Mutating a nanobody against an ArsR family regulator

The target was an ArsR family transcriptional regulator from Ignisphaera.

Target sequence: MTILQKYALSIPEHIRKKIDVLGRPCIWSIVAHLNSLDDKTINITSLITKLNSNYNHTIKCVELMKSLDMVQEVRVGRVRLIKLNVDNEFVKAIIDILGL

Starting nanobody, numbered sequentially along the chain: QVQLQESGGGLVQAGGSLRLSCAASRSSISNYRVNWYRQPPGMQRELVATITAVDFANYADSVKGRFTISRDRARNTVYLQMNSLKPEDTGVYYCNAYDPRVALDEREFYWGQGTQVTVSS

In silico complex, binder last:
Amino acid sequence: MTILQKYALSIPEHIRKKIDVLGRPCIWSIVAHLNSLDDKTINITSLITKLNSNYNHTIKCVELMKSLDMVQEVRVGRVRLIKLNVDNEFVKAIIDILGL
Amino acid sequence: QVQLQESGGGLVQAGGSLRLSCAASRSSISNYRVNWYRQPPGMQRELVATITAVDFANYADSVKGRFTISRDRARNTVYLQMNSLKPEDTGVYYCNAYDPRVALDEREFYWGQGTQVTVSS
């Protein structure tokens, strides 16, 4: 049993899930970048380029953020965009912590 | 297609408690965002509480500390525990759910029919 597994077992599951979300650097980077944009919206290809990360890693992070309501997918014609949800509590906390 | 049914409303004296249920059928809501709204008599519907797919909860200031939203995935049900009830909590309570993974232009919002809560002095 690793130290991380030991600490995870002592913390309620719903708290462990929040810790897992907030421990992902990609979430912080995506929030910070989207917040810097005028309409807080970007297509997924441009986001991958900005994060200097591989496609699969970025997609998994975006899908998790969608399930948390931190970002919303919007389609404009054939283009699939990712928009920051500024009313989301995780988003608000991250922006506040980062001083943005 | 999800069907939602609220239950647990009723008449209660001020200071009392009620537990509302939002039971889902036909599809799981275990990864859905679920919200509780209320509509006081003669007023607009207002958001009361919300729970995300990872059980992160938020509350309107007027109910914070008194109400608790929770999810039971095994029962496909979301609850609103309402303590220290006040007459101003009177209204029809609605649950609403949607899958946040679905794009906004394709997203369906599911609503229950509501349950009446009446808090007397």

All structures and binding outcomes here were predicted by computer, not measured.

1. The A103P/L104N variant ranked far worse than the starting nanobody and could not be placed reliably on the target. In the binder's CDR3, Ala103 had rested against target Glu73, while Leu104 touched Gln72 and formed a backbone hydrogen bond with Glu73. Proline's rigidity or the loss of leucine's nonpolar surface may have disturbed this pairing with the target's strand.

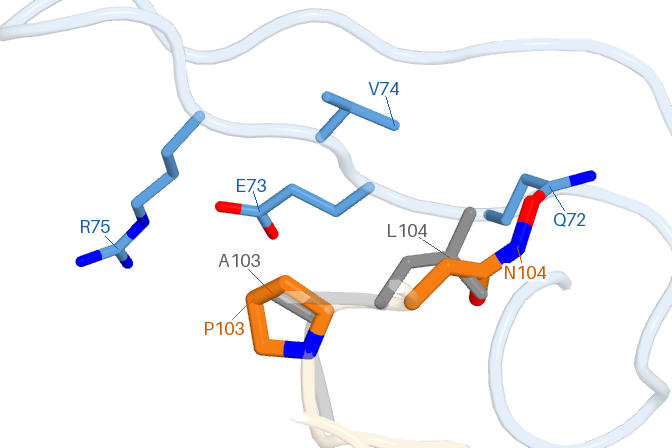
A103P/L104N near target Gln72, Glu73, Val74 and Arg75, with old side chains gray, new ones orange and target residues blue. Throughout, dashed lines are the polar contacts of just the one model drawn; the text follows the consensus of the predictions, so the two can differ.

2. With R33L in CDR1, the nanobody was expected to be a much weaker binder, and its position became uncertain. Arg33 had formed a salt bridge with Asp69 in a target loop. Leucine cannot supply that charge, on which the starting interface may have depended.

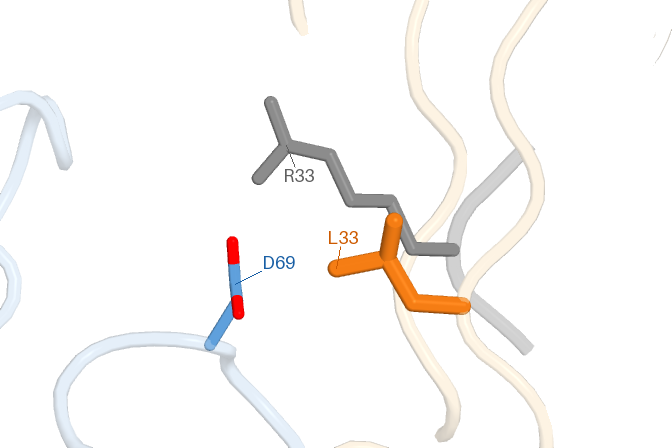
R33L beside target Asp69.

3. N58T/R101K also ranked far worse, leaving no dependable model of the complex. Asn58 in CDR2 had hydrogen-bonded to target Glu89, and Arg101 in CDR3 had made a backbone hydrogen bond with target Lys66. Threonine's shorter reach might have broken the former, but the mutations were not separated.

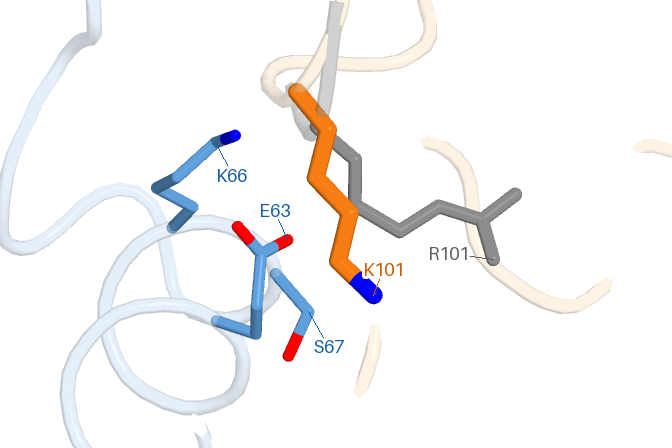
R101K near target Glu63, Lys66 and Ser67, with the variant overlaid on the earlier design's pose.

4. L104W alone ranked worse, so the starting nanobody remained the parent sequence. No binding position could be trusted for this variant. Tryptophan's bulky double ring may have fitted poorly where leucine had lain along target Gln72 and Glu73.

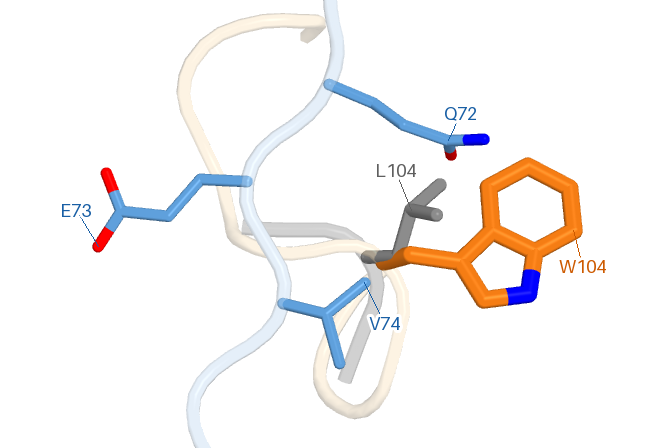
L104W alongside target Gln72, Glu73 and Val74.

5. V54L/D105N ranked better and became the parent sequence. In CDR2, Leu54 kept valine's contact with target Leu68 while offering more nonpolar surface. In CDR3, Asn105 replaced aspartate's salt bridge to target Arg75 with a hydrogen bond to that residue's backbone. Binder Glu106 also lost its salt bridge to Arg75, and binder Tyr98 settled against target Asp69. Either mutation could have driven the gain, but those salt bridges appeared dispensable.

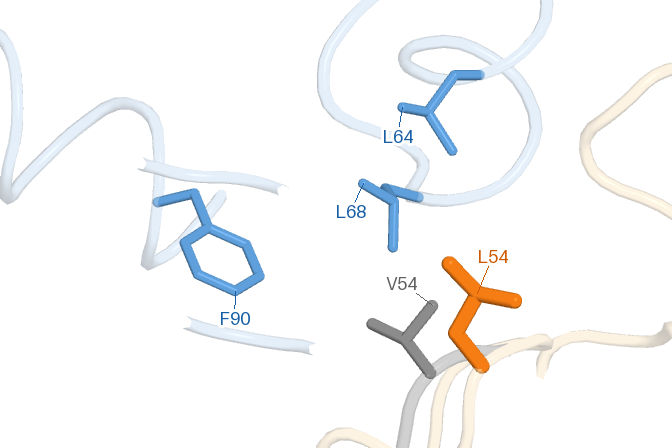
V54L near target Leu64, Leu68 and Phe90.

6. L104Y ranked about level with the parent sequence and was not kept. Tyrosine preserved the contact with target Gln72 and the backbone bond to Glu73, but lost Val74. Elsewhere, binder Glu106 met target Arg75, while binder Tyr98 and Pro100 eased away from target Asp69. Position 104 seemed to tolerate a single ring without benefiting from it.

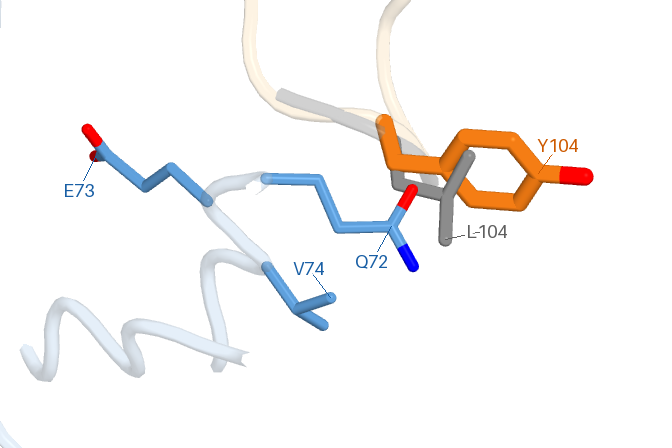
L104Y next to target Gln72, Glu73 and Val74.

7. F56Y/A103V was expected to bind much more weakly. Phe56 in CDR2 had nestled among target Lys17, Lys18, Val21, Leu68 and Phe90, whereas tyrosine retained only Lys18 and Phe90. Val103 touched target Glu73 and Arg75 as alanine had. Tyrosine's hydroxyl may have suited the largely nonpolar patch poorly, although crowding by the branched valine could also have contributed.

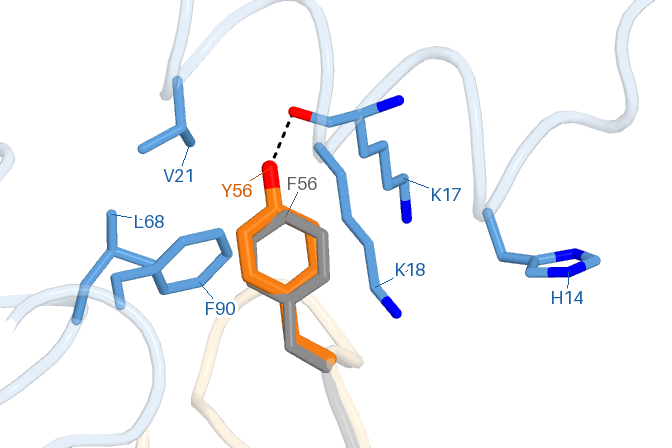
F56Y among target His14, Lys17, Lys18, Val21, Leu68 and Phe90.

8. R33L, now made on the V54L/D105N parent sequence, ranked better and was carried forward. Leu33 touched target Asp69 without a salt bridge. Binder Tyr98 lost its hold on Asp69, and binder Pro100 left target Ser67. In exchange, Leu54 gained contact with Ser67 and a backbone hydrogen bond to target Lys17, while Ala103 reached target Val74. Since the same mutation had fared badly in variant 2, the intervening changes probably let the interface settle without arginine's charge.

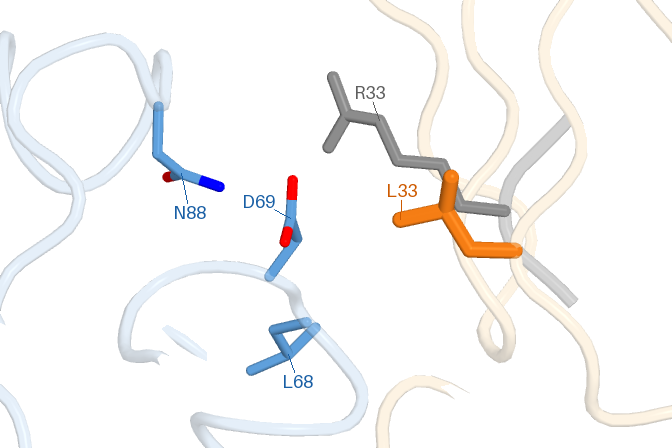
R33L near target Leu68, Asp69 and Asn88.

9. A57P/F109N was expected to be a stronger binder and became the new parent sequence. Neither position 57 in CDR2 nor position 109 in CDR3 touched the target consistently, before or after, so contacts did not explain the gain. Proline may have stiffened CDR2, or asparagine may have altered how CDR3 sat.

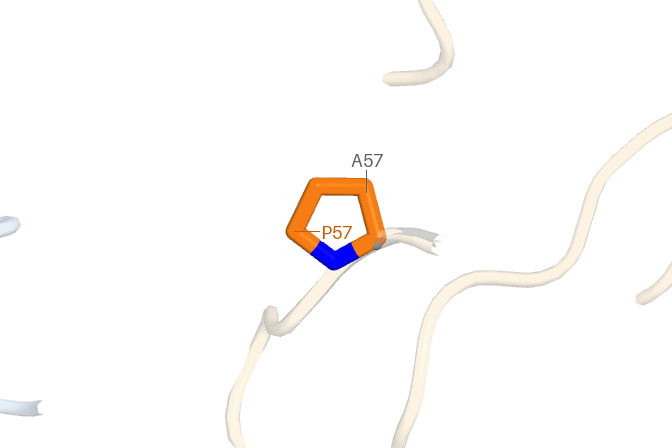
A57P, with no target residue close enough to be drawn.

10. F56W/L104R ranked worse than that parent sequence. Trp56 kept target Lys18, Leu68 and Phe90 but lost Lys17 and Val21, suggesting that the larger ring fitted less snugly. Arg104 preserved the backbone bond to target Glu73 and traded leucine's nonpolar contact with Val74 for a hydrogen bond to Gln72. Either change could have caused the decline.

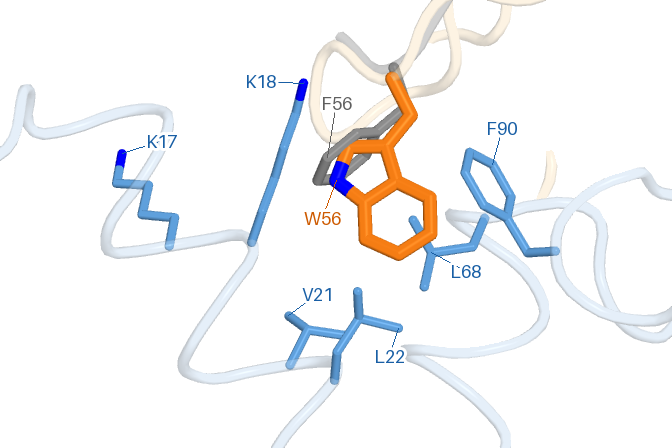
F56W among target Lys17, Lys18, Val21, Leu22, Leu68 and Phe90.

11. F56H on its own was expected to be a weaker binder. Histidine retained most of phenylalanine's neighbors but lost target Val21, and binder Leu54 lost its backbone bond to target Lys17. The smaller, more polar ring probably covered the patch less well. Tyrosine and tryptophan had missed Val21 too.

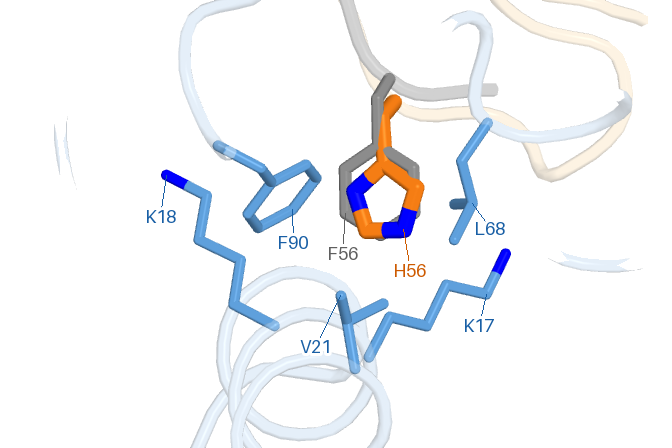
F56H surrounded by target Lys17, Lys18, Val21, Leu68 and Phe90.

12. R101K alone left the ranking essentially unchanged, and the parent sequence kept arginine. Lysine preserved both the positive charge and the backbone hydrogen bond with target Lys66. This cast suspicion on N58T in variant 3, although the parent sequence had changed since then.

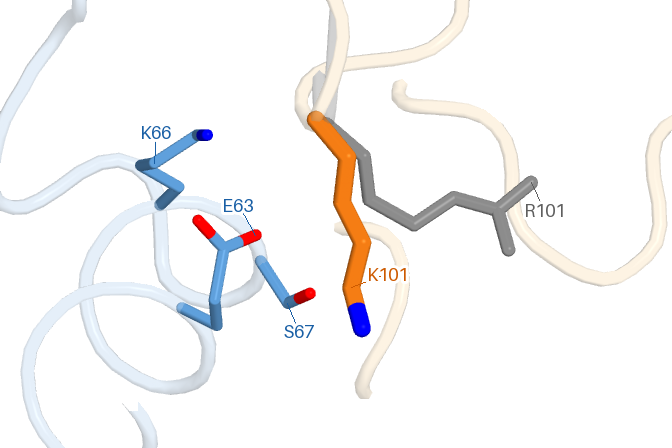
R101K near target Glu63, Lys66 and Ser67.

13. The L54V/E106D variant ranked worse. Val54 kept leucine's links to target Lys17, Ser67 and Leu68, and Asp106 formed a salt bridge with target Arg75, which glutamate had only touched. However, binder Asn58 lost contact with target Glu89, and binder Ala103 with Arg75. One or both shorter side chains may have shifted the loops, at a cost the salt bridge did not repay.

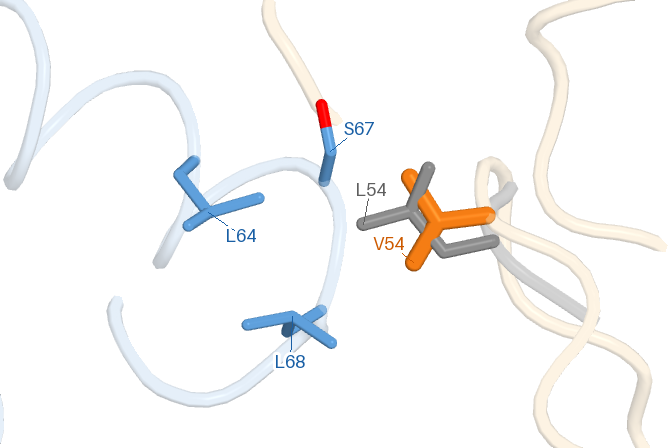
L54V beside target Leu64, Ser67 and Leu68.

14. For N58Y/A103Q, the prediction was a much weaker binder. Tyr58 stayed against target Glu89 and added hydrogen bonds to Asn88 and the Leu68 backbone. Gln103 kept target Glu73 and Arg75 but lost Val74, while binder Glu106 parted from Arg75. Glutamine may have been too long for this spot beside the strand, or tyrosine too bulky despite its new bonds.

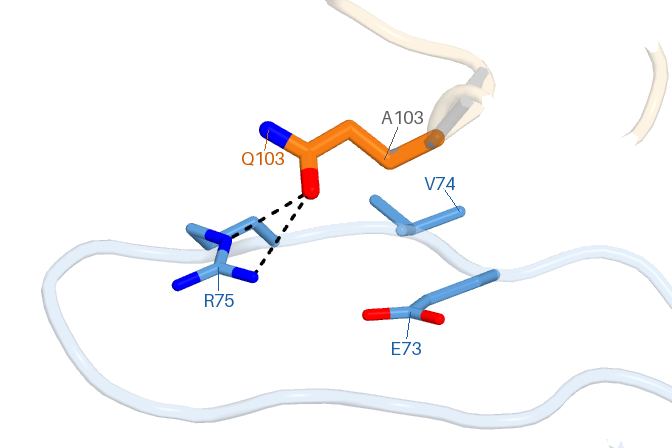
A103Q alongside target Glu73, Val74 and Arg75.

15. L54F ranked worse. Phenylalanine kept target Ser67 and Leu68 and reached Leu64, but lost the backbone bond to Lys17, which instead formed a salt bridge with binder Asp55. Binder Thr52 left Leu68, and binder Ala53 lost its contact and backbone pairing with Ser67. The ring seemed to gain reach by displacing the neighboring stretch of CDR2.

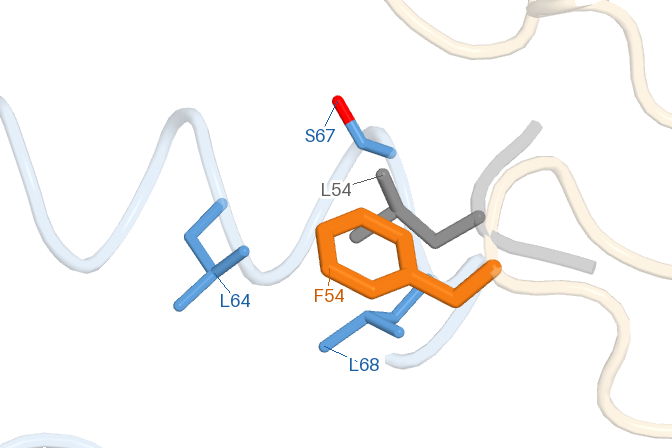
L54F beside target Leu64, Ser67 and Leu68.

16. D55N/A103L ranked far worse. In CDR2, Asp55 had only grazed target Lys17, and neutral asparagine made no lasting contact. Leu103 kept alanine's neighbors, target Glu73, Val74 and Arg75. Binder Asn58 and Tyr98 regained hydrogen bonds to target Glu89 and Asp69, respectively, but binder Thr52 and Ala53 again came away from target Leu68 and Ser67. Either the lost charge or the extra bulk may have shifted the nanobody.

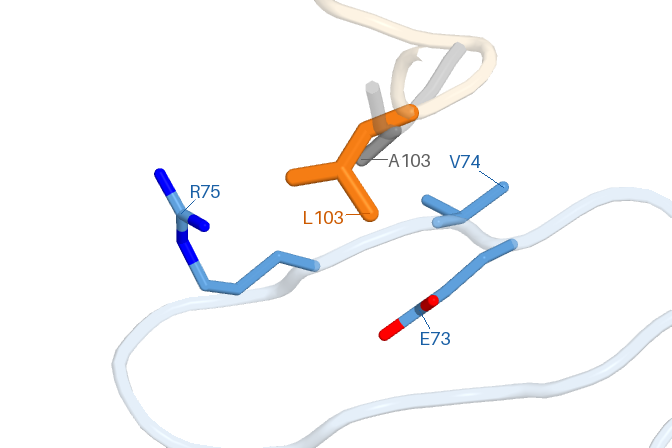
A103L alongside target Glu73, Val74 and Arg75.

The best design was variant 9, carrying R33L/V54L/A57P/D105N/F109N. It ranked far better than the starting nanobody, and its interface was modeled with confidence.

Final sequence: QVQLQESGGGLVQAGGSLRLSCAASRSSISNYLVNWYRQPPGMQRELVATITALDFPNYADSVKGRFTISRDRARNTVYLQMNSLKPEDTGVYYCNAYDPRVALNERENYWGQGTQVTVSS

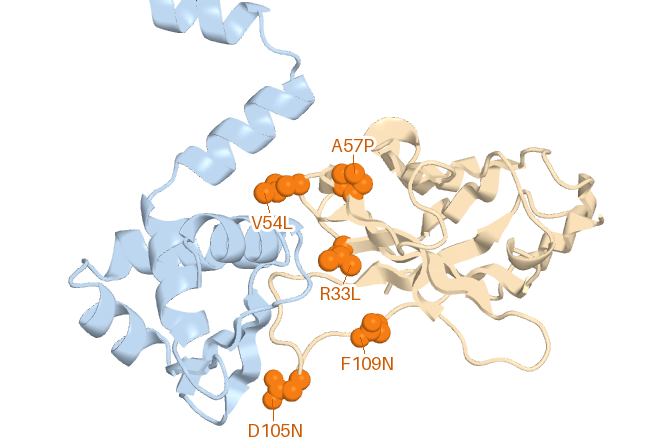
The final complex, with the target pale blue, the binder pale orange and side chains that differ from the start shown as orange spheres.

Against the target's helices, the predictions favored a closely fitted, nonpolar CDR2. Binder Phe56 covered target Lys17, Lys18, Val21, Leu68 and Phe90, and every variant with a larger or more polar ring there ranked worse. Leucine was preferred to phenylalanine at binder position 54, and possibly to valine. Binder Thr52 and Ala53 lay against target Leu68 and Ser67, and Asn58 against Glu89. Leu33 suited target Asp69 only after V54L/D105N was in place.

Along the target's Glu73 to Arg75 strand, the predictions favored backbone hydrogen bonds from binder Leu104 and Asn105, with a small residue at 103. Every replacement of Ala103 ranked far worse, though each came with another mutation. Binder position 104 tolerated tyrosine but fared worse with tryptophan, and position 101 accepted arginine or lysine beside target Lys66. Overall, the models argued against adding bulk at binder positions 54, 56 and 103, and against pursuing extra salt bridges or hydrogen bonds at the expense of existing fit.